Nanobody substitutions against transcription initiation factor IIB

The target is transcription initiation factor IIB from Acinetobacter, possibly a single domain of it. Its site spans strands, loops and helical residues, and combines acidic side chains, a hydrophobic patch and lysines.

Target sequence: MSKKKDKYSNEEYTQVLKDCPECGSDYVHEDGNNEESAVTCGDCGFEVVTNNVAKSKNKWNKIERN

Starting nanobody (VHH): EVQLVESGGGLVQTGGSLRLSCTASGSLSSFKSLGWYRQVPGTQYELVAGIGARSVTDYEDSVKGRFTISRDNAKNTLYLQMNSLKPEDTGMYYCAGRRGAFGERSWGQGTQVTVSS

Predicted starting complex, target first:
Amino acid sequence: MSKKKDKYSNEEYTQVLKDCPECGSDYVHEDGNNEESAVTCGDCGFEVVTNNVAKSKNKWNKIERN
Amino acid sequence: EVQLVESGGGLVQTGGSLRLSCTASGSLSSFKSLGWYRQVPGTQYELVAGIGARSVTDYEDSVKGRFTISRDNAKNTLYLQMNSLKPEDTGMYYCAGRRGAFGERSWGQGTQVTVSS
């Protein structure tokens, strides 16, 4: 079901998650909903937690990878 | 089984600073992911700042540049340095973390931060 009241686009909700910024693993997933959402690395456990699925994915993908 | 205990909260005026501390009953280094969360009663928890085992950090946009999360494994303590505090930073602050990629977060009981205008 679409959450049309928030500021996030469908593209942001469905964006592909980059590799983990801590360990580089591609074993990365999002769990949750628009009350509590987490993007978590399945190898090292690093996570980003927010109250919106698109927001969590945005923050995950914006972390610099060096 | 592992307890987290927060301290350092209090009443400060707008523009003030506080440093929160979180100690673990076991080893803090056993946590792969640690963070500070805040909540005003009746609202959802909000992650304020998170830190990974290799010190990659993530900050809520509204605190970026004002708050700094850090970890000192030798002192078994997680810190949150809060500068330039605003009334909207008022809330109960919790330390929380996970020891692996799976399972539930361990949560402390919280420390109150109140910022007056």
């Amino acid at each position: 079901m679409s959450k049309k009241k928030d500021k996030y686009s469908n593209e942001e909700y469905t964006q592909v998650l980059k590799d983990c910024p801590e360990c580089g693993s591609d074993y990365v997933h999002e769990d949750g909903n628009n009350e509590e959402s987490a993007v978590t690395c399945g190898d090292c456990g690093f996570e980003v937690v927010t109250n919106n699925v698109a927001k969590s994915k945005n923050k995950w993908n914006k972390i610099e990878r060096n | 089984e592992v307890q987290l205990v927060e301290s350092g909260g209090g009443l400060v005026q707008t523009g003030g600073s506080l440093r929160l501390s979180c100690t673990a009953s076991g080893s803090l280094s056993s946590f792969k992911s640690l963070g500070w969360y805040r909540q005003v009663p009746g609202t959802q928890y909000e992650l304020v700042a998170g830190i990974g085992a290799r010190s990659v950090t993530d900050y809520e946009d509204s605190v970026k540049g004002r708050f700094t999360i850090s970890r000192d494994n030798a002192k078994n303590t997680l810190y949150l340095q809060m500068n330039s505090l605003k009334p909207e930073d008022t809330g109960m602050y919790y330390c929380a973390g996970r020891r692996g990629a799976f399972g539930e977060r361990s949560w402390g009981q919280g420390t109150q931060v109140t910022v007056s205008s």

All structures and outcomes here come from computation, with no affinity measured. Numbering runs sequentially along each chain, and residues belong to the nanobody unless marked as the target's. Each trial modifies the parent sequence, the best design so far, and is compared with it.

The first trial puts arginine in place of Lys32, aspartate in place of Gly52 and proline in place of Asp58. Lys32 in CDR1 grazes target Cys44. In CDR2, Gly52 grazes target Glu22 and Phe46, while Asp58 contacts target Val48 and pairs with target Lys59. This sequence is predicted to bind far more loosely, with no reliable pose. Charge repulsion at 52 or backbone strain at 58 could be responsible.

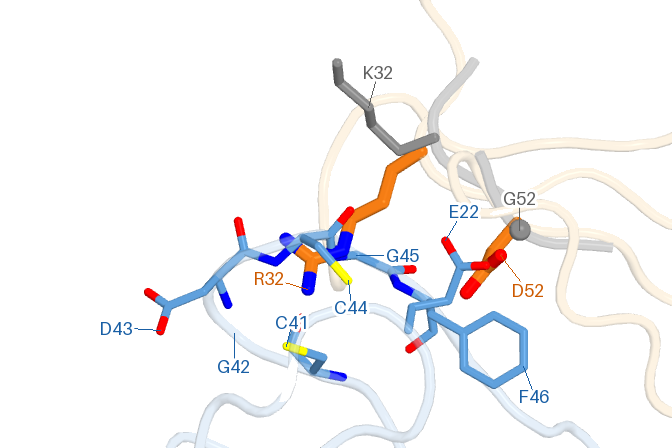
Arg32 and Asp52 on the parent's pose near target Glu22 and Cys44, with old side chains gray, new ones orange and target residues blue. In every panel, a dashed line is a polar contact in that particular model; the description keeps to bonds found in a majority of the models.

Next comes threonine in place of Val56, a CDR2 residue that rests against target Pro21, Glu22 and Phe46 and hydrogen-bonds through its backbone to that glutamate. With this substitution, recognition is expected to improve. Threonine keeps the packing, but the backbone bond disappears, as does Arg54's contact with target Cys23, so the contacts do not explain the gain. Thr56 is carried forward.

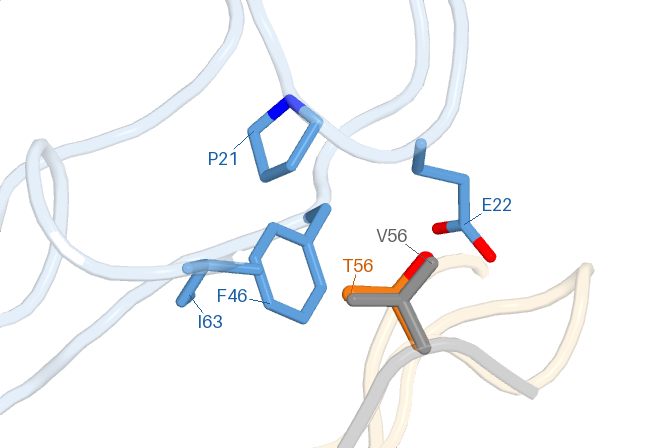
Threonine in place of Val56, beside target Pro21, Glu22 and Phe46.

Aspartate in place of Ser33 is tried with tryptophan in place of Tyr59 and lysine in place of Arg98. Ser33 in CDR1 brushes target Gly45 through Glu47, the backbone of Tyr59 in CDR2 hydrogen-bonds to target Lys59, and Arg98 in CDR3 forms a salt bridge with target Glu47. The combination probably impairs binding greatly, as modelled. No dependable pose emerges, perhaps because Asp33 repels target Glu47.

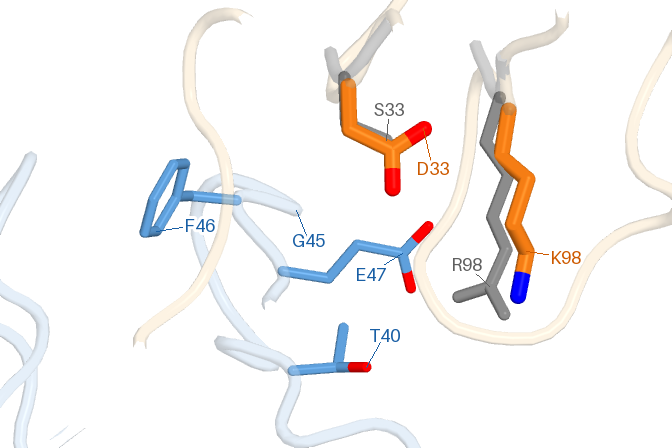
Lys98 and Asp33 on the parent's pose near target Phe46 and Glu47.

Within CDR2, threonine goes in place of Gly52, isoleucine in place of Thr56 and methionine in place of Tyr59. The first two positions adjoin target Glu22 and Phe46, and the third bonds to target Lys59. Predicted binding is far looser, and the pose is uncertain. Added bulk at 52 may crowd the loop.

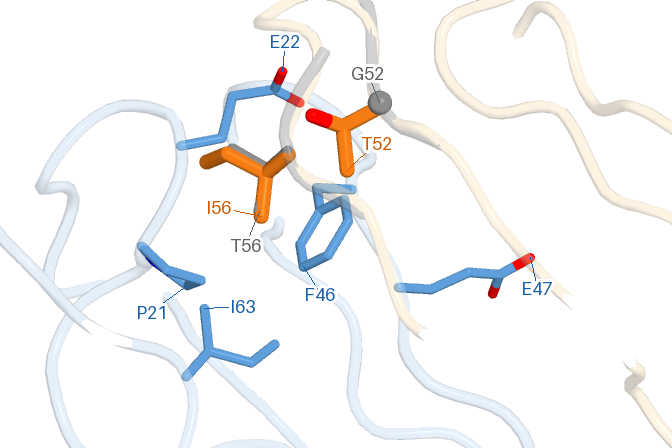
Ile56 and Thr52 on the parent's pose near target Glu22 and Phe46.

Another trial uses glycine in place of both Ala53 and Phe102, and proline in place of Arg105. The backbone of Ala53 in CDR2 bonds to target Glu22. In CDR3, Phe102 lies against target Tyr27 and His29, and Arg105 pairs with target Glu36 and Glu47. Recognition is expected to deteriorate sharply, with no settled pose. Removing aromatic packing and salt bridges together is a plausible cause.

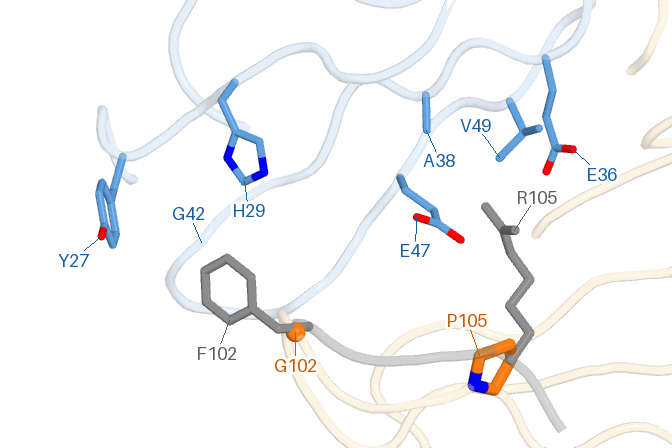
Pro105 and Gly102 with target Tyr27, His29, Glu36 and Glu47.

Valine returns in place of Thr56, with arginine in place of Asp58 and tyrosine in place of Phe102. The old residues' partners include target Phe46, Lys59 and Tyr27, respectively. These substitutions are predicted to impair binding severely. No pose is trustworthy, but Arg58 would plausibly repel target Lys59.

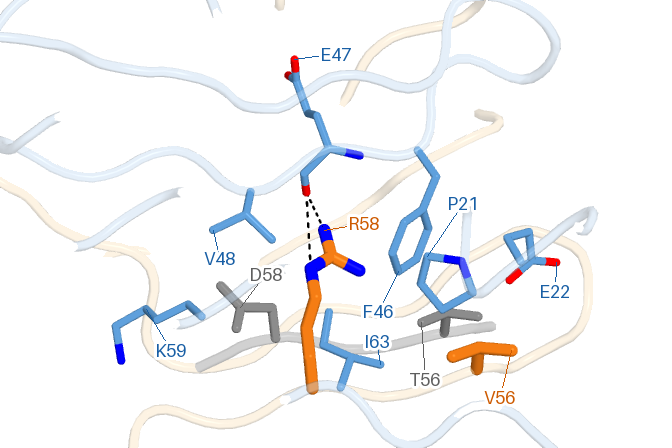
Arg58 and Val56 with target Phe46, Val48 and Lys59.

Alanine in place of Gly52 accompanies valine in place of Arg98 and lysine in place of Phe102. The originals respectively skim target Phe46, pair with target Glu47 and lean on target Tyr27 and His29. The sequence is computed to bind far more loosely and cannot be placed reliably, possibly because CDR3 gives up both a salt bridge and a ring.

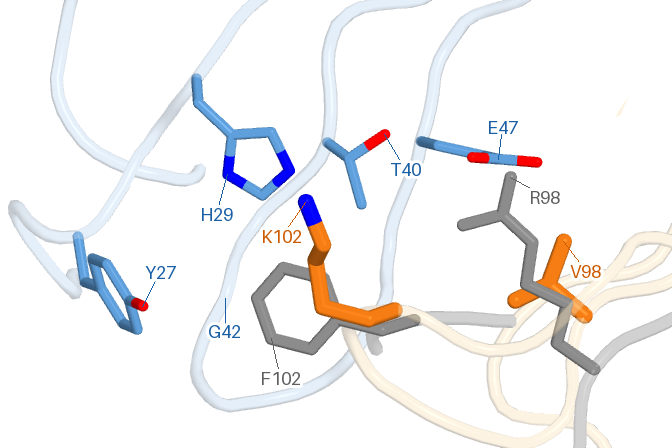
Lys102 and Val98 with target Tyr27, His29 and Glu47.

The next trial has threonine in place of Ser55, serine in place of Thr56 and lysine in place of Arg98. Ser55 in CDR2 bonds through its backbone to target Glu22, Thr56 touches target Pro21, Glu22 and Phe46, and Arg98 pairs with target Glu47. Recognition is expected to continue about unaltered, and the parent sequence stays. Ser56 hydrogen-bonds to target Glu22 but leaves target Pro21, while Thr55 and Lys98 preserve the old bonds. Lys32 and Phe102 newly reach target Asp43 and Thr40, respectively. Gains and losses may cancel.

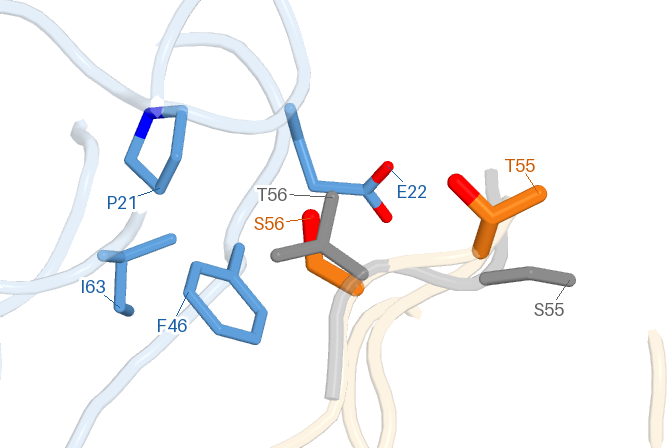
Ser56 and Thr55 beside target Pro21, Glu22 and Phe46.

Lysine in place of Arg98 is then combined with tyrosine in place of Ser55 and glutamate in place of Arg99. Arg98 and Ser55 engage target Glu47 and Glu22, while Arg99 in CDR3 has no lasting target contact. The set improves predicted binding and is carried forward. Tyr55 keeps the backbone bond, Lys98 keeps the salt bridge, and both Lys98 and Ser33 press against target Glu47, with Ser33 adding a hydrogen bond. Phe102 gains target Thr40, and Thr56 loses target Pro21. A closer fit around target Glu47 may help, though no single substitution can be credited.

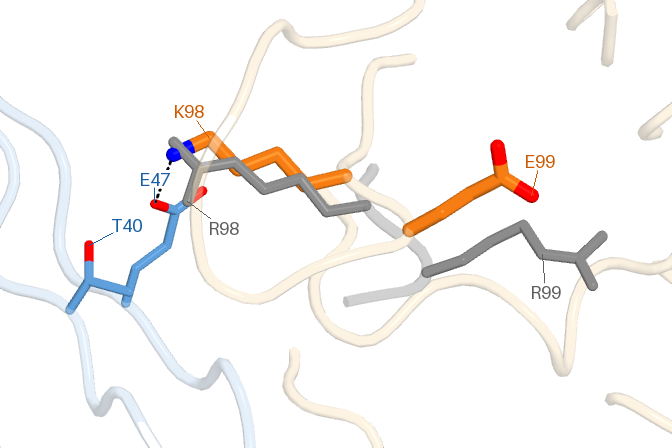
Lys98 and Glu99 with target Thr40 and Glu47.

Histidine in place of Lys32 comes with leucine in place of Thr56 and tryptophan in place of Tyr59. Lys32 now rests on target Cys44 and Gly45, Thr56 hydrogen-bonds to target Glu22 and touches target Phe46, and Tyr59 bonds to target Lys59. The sequence is predicted to bind far more loosely. Without a reliable pose, the cause is unresolved.

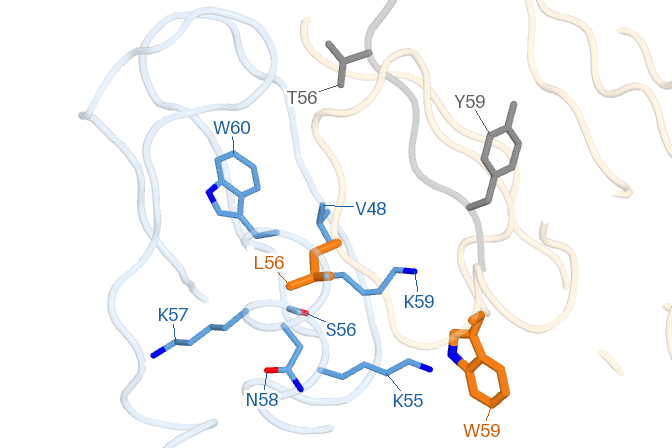
Leu56 and Trp59 on the parent's pose, with target Val48, Lys55 and Lys59.

Tyrosine in place of Lys98 alters only the salt-bridge partner of target Glu47 at that position. Should it be made, recognition is expected to deteriorate greatly. No convincing pose results, and the lost charge, the bulky ring or both may be to blame.

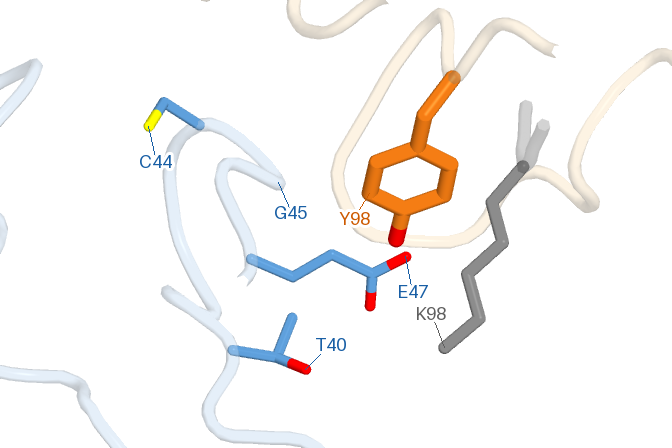
Tyrosine in place of Lys98, with target Thr40 and Glu47.

Proline in place of Lys98 changes the same partner of target Glu47. It strongly impairs modelled binding. Proline still touches that glutamate but forms no salt bridge, Ser33 lets go of it, and Lys32 leaves target Gly45. Both single substitutions suggest that positive charge matters at 98, although proline may also distort the loop.

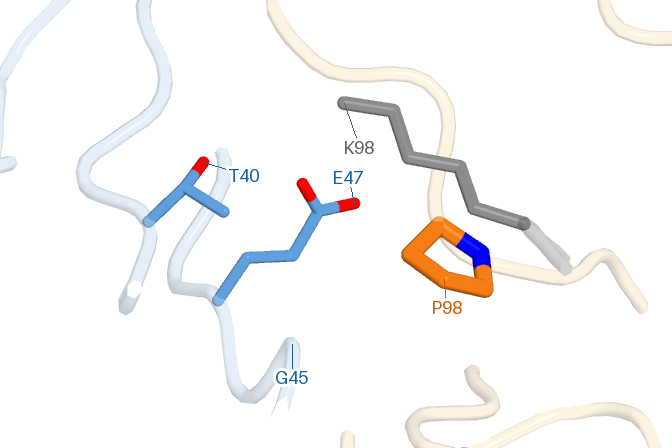
Proline in place of Lys98, with target Gly45 and Glu47.

Lysine goes in place of Tyr59, whose backbone bonds to target Lys59. This sequence is predicted to bind far more loosely, with no dependable pose. A backbone bond alone does not explain this; the new charge may repel nearby target lysines, or the ring may support CDR2.

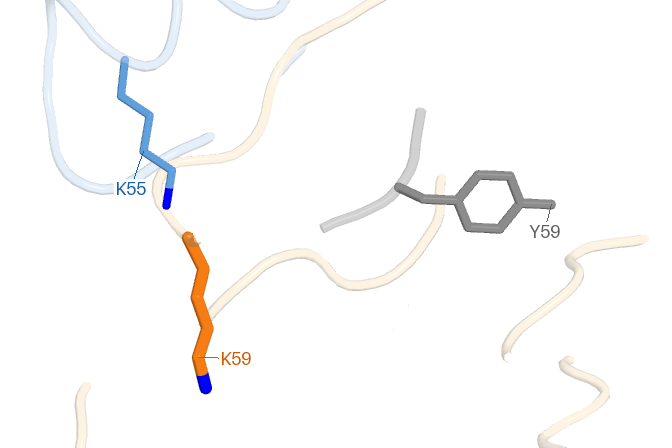
Lysine in place of Tyr59 on the parent's pose, near target Lys55.

Arginine in place of Lys32 is now tried alone, where lysine meets target Cys44 and Gly45. Expected recognition is about the same, and the parent sequence stays. Arginine keeps both contacts and hydrogen-bonds to the backbone of target Asp43, so either long, basic side chain seems to fit.

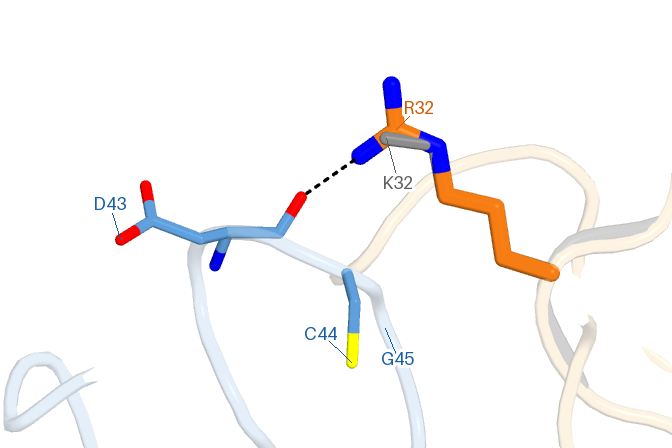
Arginine in place of Lys32, beside target Asp43, Cys44 and Gly45.

Leucine in place of Thr56 is joined by valine in place of Asp58 and serine in place of Gly100. Thr56 contacts target Glu22 and Phe46, Asp58 contacts target Val48 and Lys59, and Gly100 in CDR3 has no stable target partner. Together they improve computed binding and are carried forward. Leu56 gives up the side-chain hydrogen bond but keeps the other contacts and regains target Pro21. Val58 trades the salt bridge for packing against target Phe46 and Lys59, while Ser100 stays unengaged. Better hydrophobic cover of target Phe46 is a likely reason, though no substitution is isolated.

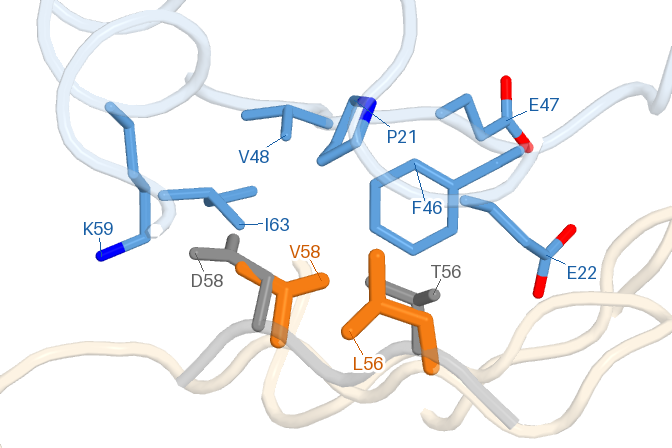
Leu56 and Val58 beside target Pro21, Phe46 and Lys59.

Phenylalanine in place of Leu56 is tried with glutamate in place of Lys98 and tyrosine in place of Phe102. Leu56 covers target Pro21, Glu22 and Phe46, Lys98 pairs with target Glu47, and Phe102 meets target Tyr27, His29, Thr40 and Gly42. Predicted binding is far looser, with no settled pose. Repulsion between Glu98 and target Glu47 may contribute.

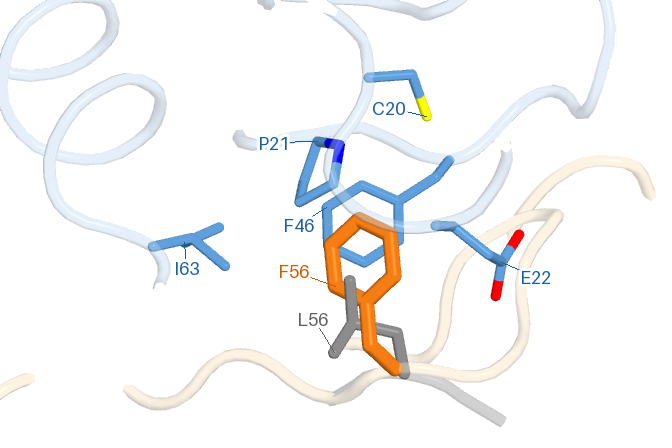
Phe56 on the parent's pose near target Pro21, Glu22 and Phe46.

Arginine in place of Ser33 comes with tyrosine in place of Leu56 and tryptophan in place of Tyr59. The old residues hydrogen-bond to target Glu47, Glu22 and Lys59, respectively, the latter two through their backbones. Recognition is expected to deteriorate sharply. No reliable pose emerges, perhaps because the larger side chains overcrowd the interface.

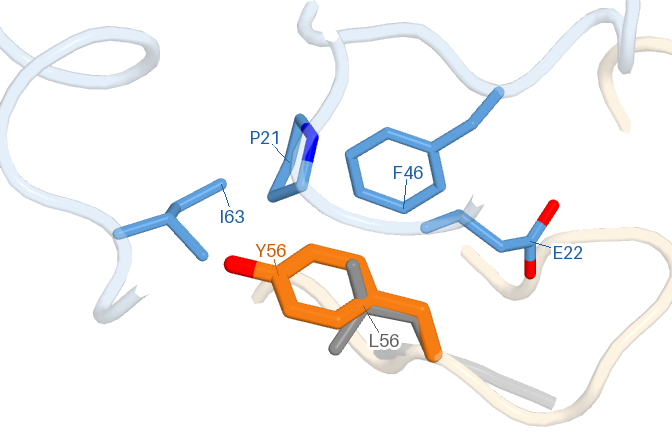
Tyr56 on the parent's pose near target Pro21, Glu22 and Phe46.

The best design carries Tyr55, Leu56, Val58, Lys98, Glu99 and Ser100. It has a confidently modelled interface and is predicted to bind far better than the start.

Final sequence: EVQLVESGGGLVQTGGSLRLSCTASGSLSSFKSLGWYRQVPGTQYELVAGIGARYLTVYEDSVKGRFTISRDNAKNTLYLQMNSLKPEDTGMYYCAGKESAFGERSWGQGTQVTVSS

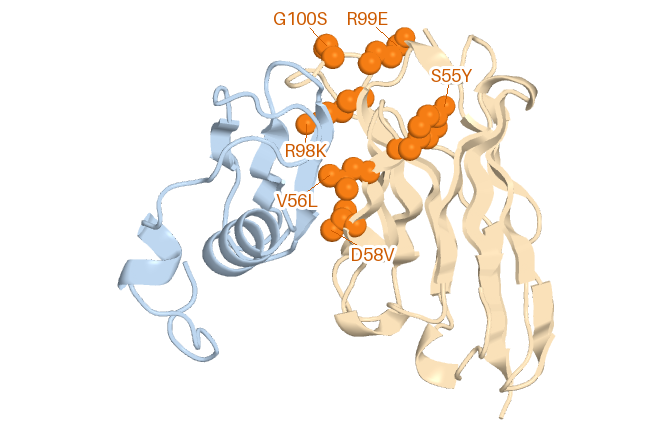
The final complex, with the target pale blue, the nanobody pale orange and changed side chains as orange spheres.

The predictions favor positive charge facing target Glu47, from lysine or arginine at 98 and from Arg105, with a small hydrogen-bonding residue at 33. They favor CDR2 backbone bonds to target Glu22, and moderate aliphatic side chains at 56 and 58 around target Phe46. The preferred models also keep a long, basic residue at 32, tyrosine at 59, Phe102 against target Tyr27 and His29, and acidic framework residues Glu60 and Asp61 opposite target Lys55 and Lys59. The predictions most clearly disfavor tyrosine or proline at 98 and lysine at 59. Replacing Gly52 or Phe102, or placing a charge at 33, a ring at 56, proline or arginine at 58, or tryptophan at 59 also looks unfavorable, though only combined substitutions support those cautions.